The target is a four-helix bundle protein from the Parcubacteria group: MELGDLEVYQLAREISRDVWVMYDRLDWHDKKITGDQWIRAIDSVGANLAEGFGRFHYLDKNKFNYNARGSLQEARHWTDILREHKKITDQECVMLISKLDKLNVKINNYISATRNQVK

The starting design is a 68-residue minibinder: DDELTESEEMRAYAESQVARYRAARRSGGSSYELRLLRRIVESLIRQMRRELGPDNPDVQAVERRFRQ

Here is the predicted structure of the unmutated complex.
Amino acid sequence: MELGDLEVYQLAREISRDVWVMYDRLDWHDKKITGDQWIRAIDSVGANLAEGFGRFHYLDKNKFNYNARGSLQEARHWTDILREHKKITDQECVMLISKLDKLNVKINNYISATRNQVK
Amino acid sequence: DDELTESEEMRAYAESQVARYRAARRSGGSSYELRLLRRIVESLIRQMRRELGPDNPDVQAVERRFRQ
Repeated sequence: MELGDLEVYQLAREISRDVWVMYDRLDWHDKKITGDQWIRAIDSVGANLAEGFGRFHYLDKNKFNYNARGSLQEARHWTDILREHKKITDQECVMLISKLDKLNVKINNYISATRNQVK
Repeated sequence: DDELTESEEMRAYAESQVARYRAARRSGGSSYELRLLRRIVESLIRQMRRELGPDNPDVQAVERRFRQ
């Protein structure tokens, strides 16, 4: 099994692509104040999943998977802030939040599956 | 009056992100961190080129520093 075959990682990558399109169009002030934090949080989800995937021990894997879940919540926060300040449309926000909520479910299932490998 | 032009403000921020990227390269930052920082800088340069023009001296200065 390769990292690219992992459904939770595939969805994290899809969300990253969507957010980068939105980030690229933010004006300068919004990139500096909010966008930097937003893009870092979004891409940290995939980075932590990738790091955990490469770990040998299942307890080590879940350390990074918990970090991914934390980054996901931070990304959700910045998405809501950008919507409230009208920097992304309500339609964009609804679509992104829907994907983030789906990703949260998949991360929780992945954590549980990884924990069940401890034998 | 110590007012910075839009071009100077954009340059200052873009150069700060170039500095983050270069520092990460020197410290042996992860491939993830390097790709993220490079992509941020590339996005900022694209916007500077779009808004100021590719021949603007501040754009060229940021591009030169990024390549070093």

The site is a helical surface where the target's Trp20, Tyr23, Trp28 and Ile39 lie among charged side chains, including Asp24, Lys31, Asp36 and Arg40. The binder's first helix gathers around target Trp28, while its second runs across the rest of the patch. The structures are models, and whether a mutation strengthens binding, weakens it or leaves it unchanged is computed, not measured. Each mutant is compared with the template, the best design so far.

The first mutant changes serine 43 to histidine. This serine, in helix 2, rests against target Tyr23 and hydrogen-bonds to target Asp24 and Lys31. Predicted affinity is lower. The histidine reaches target Trp20 and keeps the Asp24 bond but loses the one to Lys31, so the extra packing apparently does not replace the serine's bridging role.

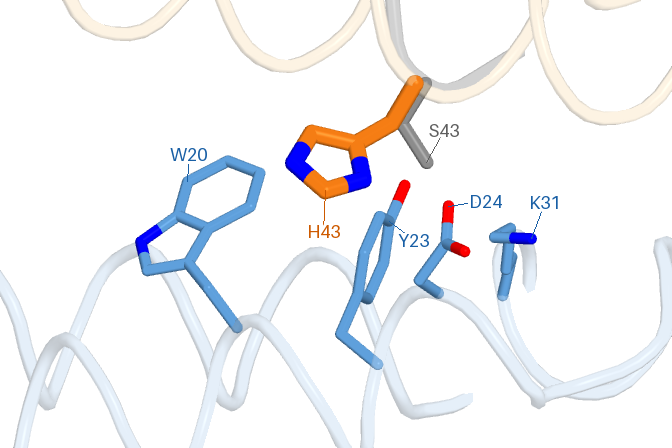
Serine 43 (gray) to histidine (orange), with target Trp20, Tyr23, Asp24 and Lys31 in blue. Only one of the repeated predictions is pictured each time, with dashes for its possible hydrogen bonds; only those that persist from model to model count as bonds in the text.

Next, arginine 39 to tryptophan is paired with serine 43 to lysine. The arginine lies along target Trp20, one helical turn from the serine. This mutant comes out far behind in the prediction. It cannot be placed reliably on the target, so there are no contacts from which to apportion blame.

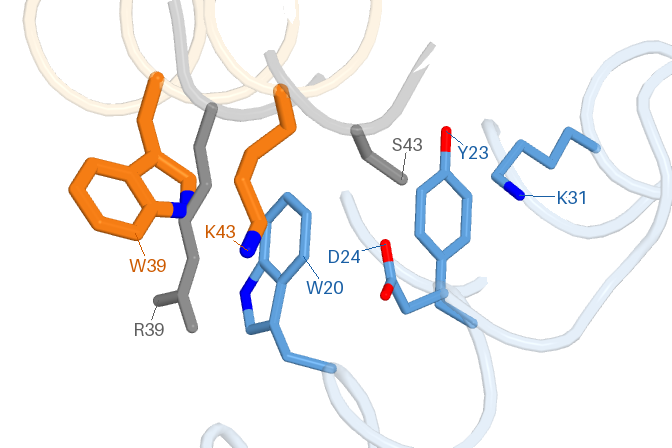
Serine 43 to lysine and arginine 39 to tryptophan, with target Trp20, Tyr23, Asp24 and Lys31.

Serine 43 to glutamine puts a longer, neutral polar group where the hydroxyl meets target Asp24 and Lys31. It is expected to be a much weaker binder. No dependable binding arrangement emerges, which suggests that hydrogen-bonding ability is not enough and side-chain length matters too.

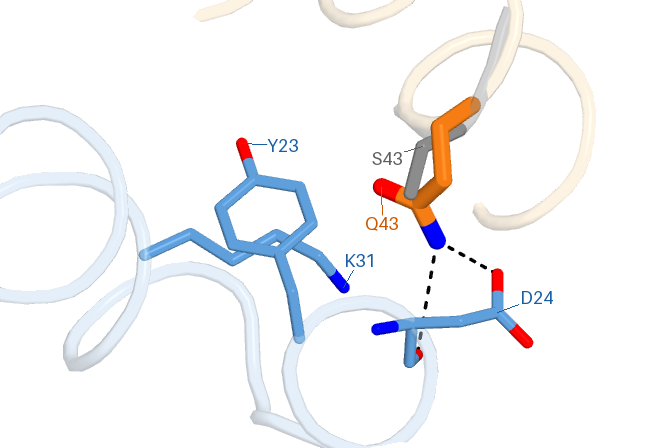
Serine 43 to glutamine, with target Tyr23, Asp24 and Lys31.

Serine 43 to lysine, now alone, replaces the same bridging hydroxyl with a positive charge. Predicted affinity is far lower. The lysine does form a salt bridge with target Asp24, but binder Arg46 loses its own, and binder Leu36 leaves target Trp20. The lysine probably competes for an acid that already has a partner, and it cannot accept a hydrogen bond from target Lys31.

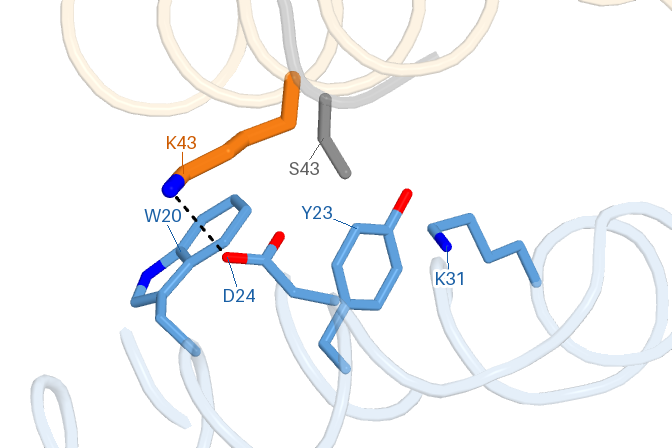
Serine 43 to lysine, with target Trp20, Tyr23, Asp24 and Lys31.

In helix 1, methionine 10 to glutamine and alanine 14 to proline alter two residues that lean on target Trp28. The mutant badly underperforms in silico, and its position on the target is uncertain. Proline lacks the backbone NH that a helix needs, making it the natural suspect, though this pair cannot separate the two effects.

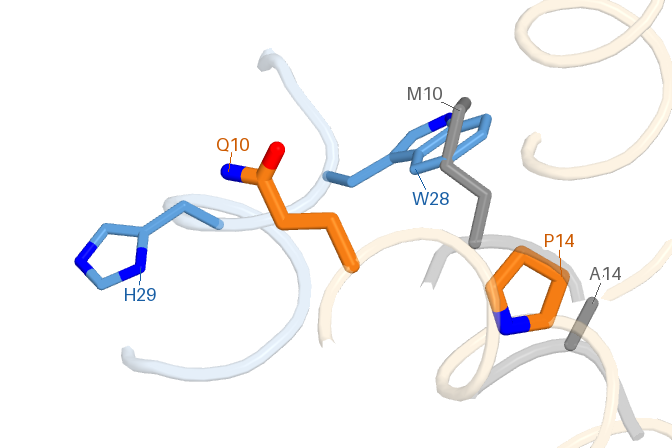
Methionine 10 to glutamine and alanine 14 to proline, with target Trp28 and His29.

Another mutant combines tyrosine 13 to serine, arginine 46 to lysine, glutamine 47 to tryptophan and methionine 48 to phenylalanine. The arginine pairs with target Asp24. The other three touch target Trp28, with the tyrosine also reaching Lys32 and the glutamine bonding to Lys31. The result is a much poorer predicted binder, with no trustworthy model of the complex. Reshaping so much around Trp28 may spoil its fit.

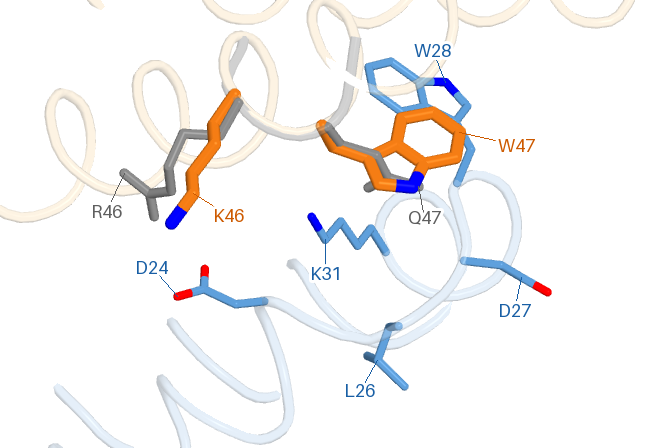
Glutamine 47 to tryptophan and arginine 46 to lysine, superimposed on the template's pose, with target Asp24, Leu26, Asp27, Trp28 and Lys31.

Leucine 44 to arginine replaces a hydrophobic contact between helix 2 and target Trp28. It comes out behind in the prediction. Yet the arginine touches target Trp28 and Lys31, bonds to the Trp28 backbone and forms a salt bridge with target Asp36. These contacts do not explain the loss, although partly burying a charge may cost more than they return.

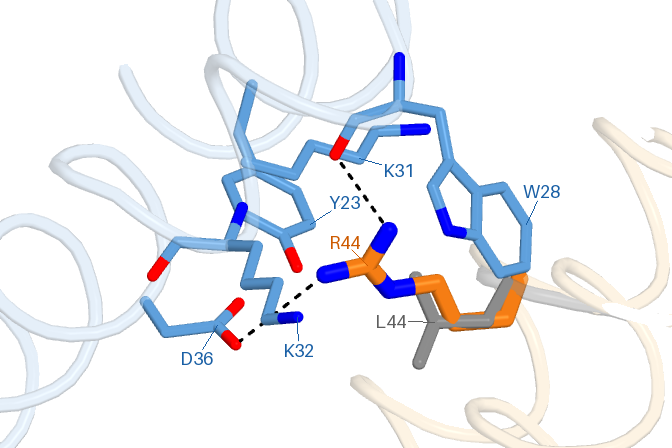
Leucine 44 to arginine, with target Tyr23, Trp28, Lys31, Lys32 and Asp36.

Methionine 10 to glutamine is then made alone, still in the starting design, beside target Trp28. Predicted affinity is higher, and this mutant becomes the template. The glutamine lies against the same ring, so the reason is unclear; an amide may suit a partly exposed position. The result also points to the proline as the trouble in the earlier pair.

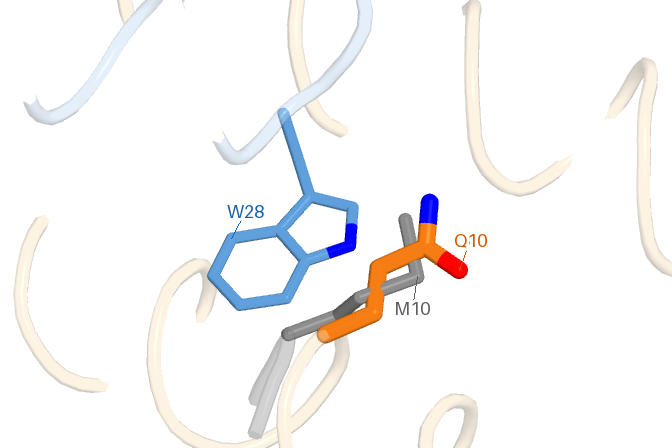
Methionine 10 to glutamine, with target Trp28.

On this template, arginine 39 to serine and serine 43 to tryptophan shrink the side chain on target Trp20 and enlarge the one at target Tyr23, Asp24 and Lys31. The mutant is expected to be a far weaker binder. It finds no well-defined position, plausibly because an indole cannot fit where the serine sits.

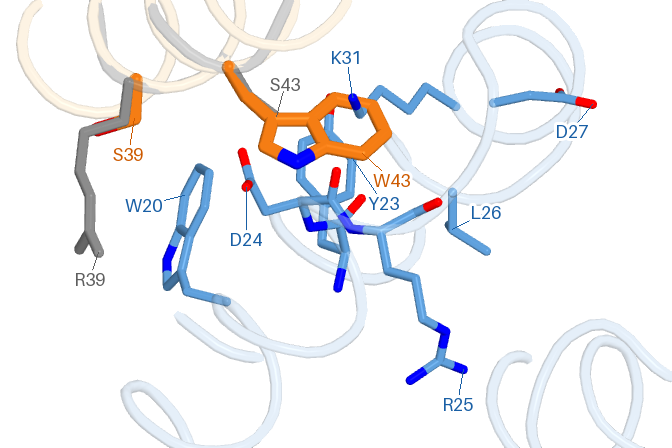
Serine 43 to tryptophan and arginine 39 to serine, overlaid on the template's pose, with target Trp20, Tyr23 through Asp27, and Lys31.

Glutamine 10 to asparagine, arginine 39 to methionine, serine 43 to alanine and arginine 46 to isoleucine come together. The first two positions contact target Trp28 and Trp20 respectively, and the others both bond to target Asp24. Predicted affinity is much lower, and the docking is unreliable. Losing both partners of Asp24 is a reasonable explanation, but no mutation is isolated.

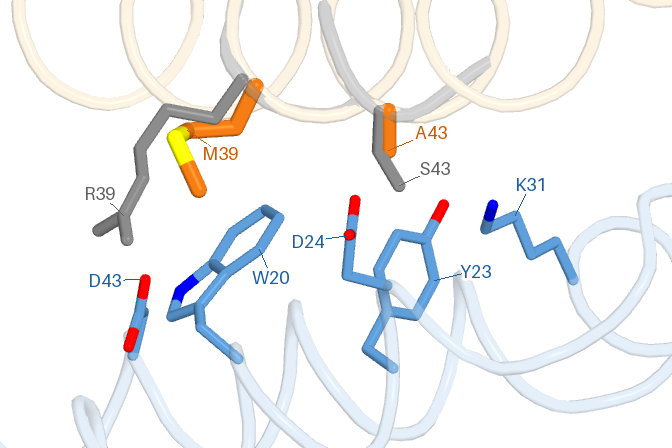
Serine 43 to alanine and arginine 39 to methionine, overlaid on the template's pose, with target Trp20, Tyr23, Asp24, Lys31 and Asp43.

The next combination is tyrosine 13 to glutamine, tyrosine 32 to histidine, leucine 37 to asparagine and serine 43 to tyrosine. Besides the serine's bridge, this involves binder Tyr13 against target Trp28, Lys32 and Asp36, binder Tyr32 against target Asp43 and Ala47, and binder Leu37 grazing target Arg40. It heavily underperforms in silico. With no convincing complex to inspect, bulk at position 43 and lost packing elsewhere both remain possible causes.

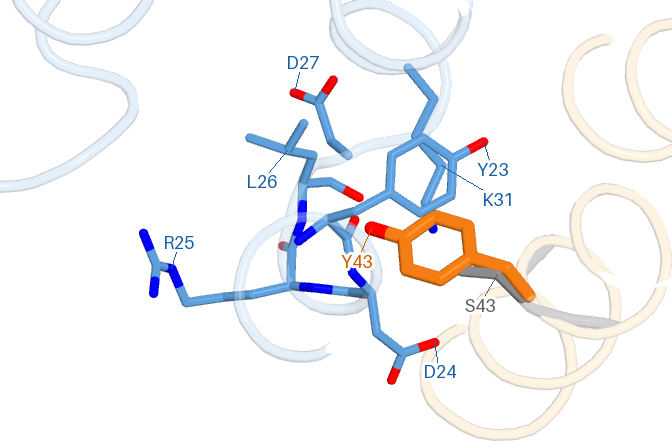
Serine 43 to tyrosine, superimposed on the template's pose, with target Tyr23 through Asp27 and Lys31.

Isoleucine 40 to asparagine changes a helix 2 residue that sits against target Asp36 and Ile39. This is a poorer predicted binder. The asparagine hydrogen-bonds to target Tyr23 and Asp36, but binder Glu33 loses its salt bridge to target Arg40 and binder Leu36 leaves target Trp20. Hydrophobic packing seems worth more here than added polar bonds.

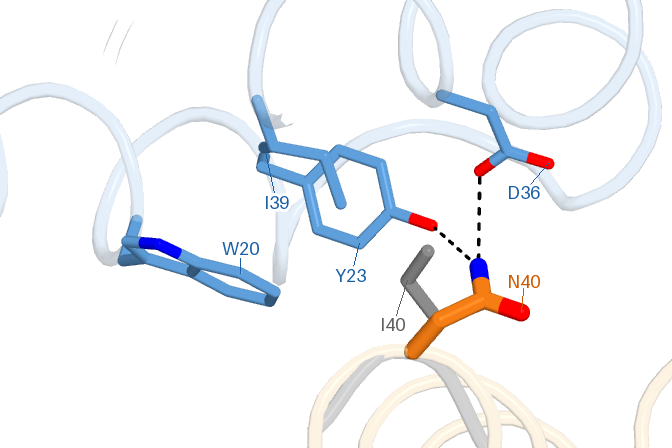
Isoleucine 40 to asparagine, with target Trp20, Tyr23, Asp36 and Ile39.

Back in helix 1, glutamate 9 to glutamine accompanies glutamine 17 to arginine. The glutamate rests on target Trp28, while the glutamine just brushes target Asp36. The pair comes out ahead in the prediction and is carried forward. Contacts at both positions stay much the same. Both mutations make the binder more positive, which may suit the nearby target acids, but neither can take sole credit.

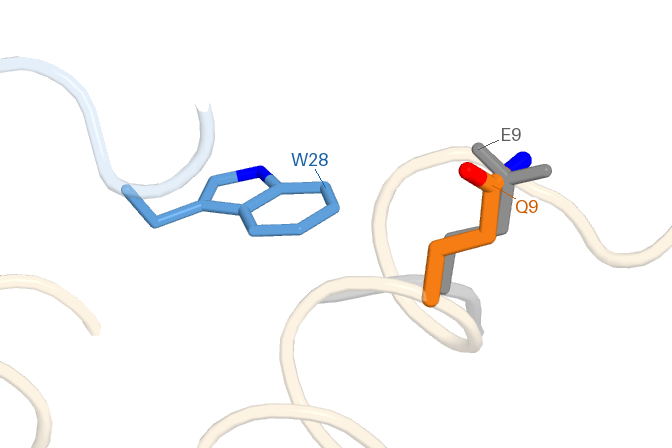
Glutamate 9 to glutamine, with target Trp28.

Glutamate 6 to aspartate, tyrosine 13 to phenylalanine, leucine 36 to phenylalanine and glutamine 47 to glycine follow together. The glutamate contacts target Trp28 but sits near the like-charged Asp27. The tyrosine touches target Trp28 and Lys32 and bonds to Asp36, the leucine covers target Trp20, Ile39 and Arg40, and the glutamine engages target Asp27, Trp28 and Lys31. The mutant outperforms the template in silico and replaces it.

Binder Asp6 now hydrogen-bonds to target His29, and Phe36 extends its packing to target Asp43. Binder Phe13 keeps its ring contacts but releases target Asp36, which forms a salt bridge with binder Arg17. Binder Gly47 makes no lasting contact, and Ile40 shifts onto target Trp20 and Tyr23. Relieved repulsion and a resettled interface may both contribute.

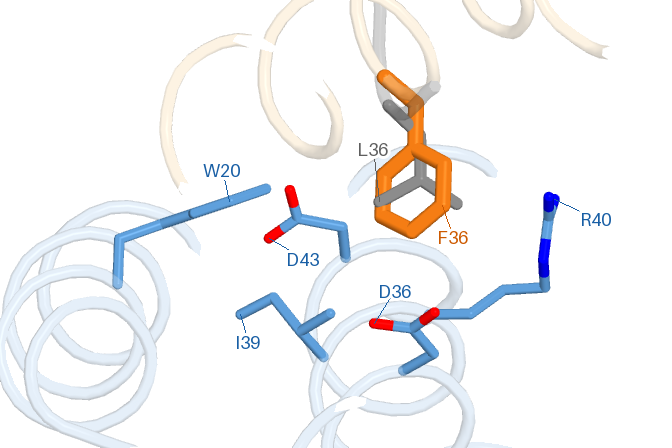
Leucine 36 to phenylalanine, with target Trp20, Asp36, Ile39, Arg40 and Asp43.

Isoleucine 40 to phenylalanine enlarges the side chain now facing target Trp20 and Tyr23. Predicted affinity is far lower. The ring retains both neighbours and adds target Asp36 and Ile39, so lost contacts are not the explanation. Taken with the asparagine mutant, this suggests that the position needs a hydrophobic group of limited size.

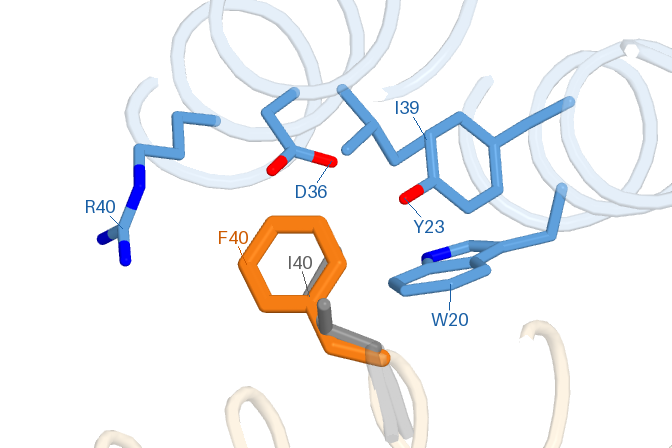
Isoleucine 40 to phenylalanine, with target Trp20, Tyr23, Asp36, Ile39 and Arg40.

Glutamine 9 to leucine is combined with arginine 39 to serine, isoleucine 40 to asparagine and serine 43 to arginine. The glutamine touches target Trp28, and the helix 2 trio spans target Trp20, Tyr23, Asp24 and Lys31. The mutant falls far behind in the prediction and has no reliable placement. Earlier single mutants make positions 40 and 43 the likely contributors.

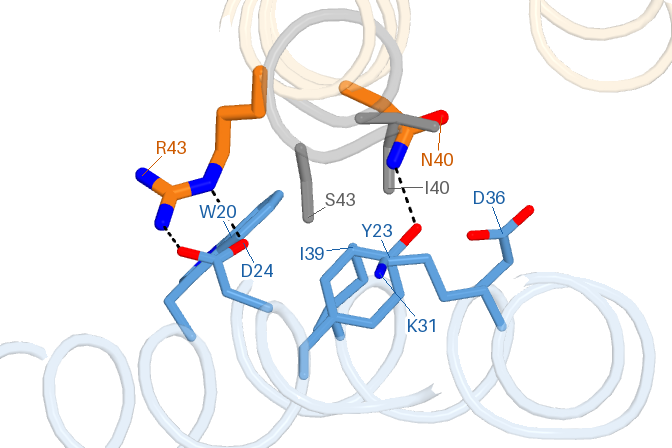
Isoleucine 40 to asparagine and serine 43 to arginine, with target Trp20, Tyr23, Asp24, Lys31, Asp36 and Ile39.

The best design therefore carries Asp6, Gln9, Gln10, Phe13, Arg17, Phe36 and Gly47. Its interface is modelled with confidence, and it is expected to be a far stronger binder than the starting design. Its sequence is: DDELTDSEQQRAFAESRVARYRAARRSGGSSYELRFLRRIVESLIRGMRRELGPDNPDVQAVERRFRQ

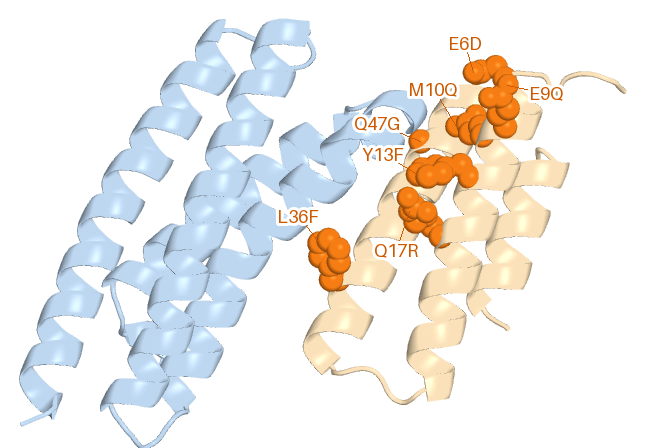
The final complex, with the target pale blue, the binder pale orange and the side chains that differ from the start as orange spheres.

Against this target, the predictions favor a small hydroxyl at binder position 43, bridging target Asp24 and Lys31, with binder Arg46 and Arg50 also engaging Asp24. Beside it, the target's Trp20, Tyr23 and Ile39 are best covered by hydrophobic side chains: isoleucine at binder position 40 and, in the best combination, phenylalanine at 36. On helix 1, the favored arrangement sets Gln9, Gln10 and Phe13 around target Trp28, with binder Asp6 bonding to target His29. Binder Arg17 and Glu33 supply opposite charges for target Asp36 and Arg40. The predictions argue against larger residues at binder position 43, asparagine or a bulky ring at 40, arginine at 44 and, probably, proline within helix 1. Added contacts alone are a poor guide, since several mutants gain them while losing predicted affinity.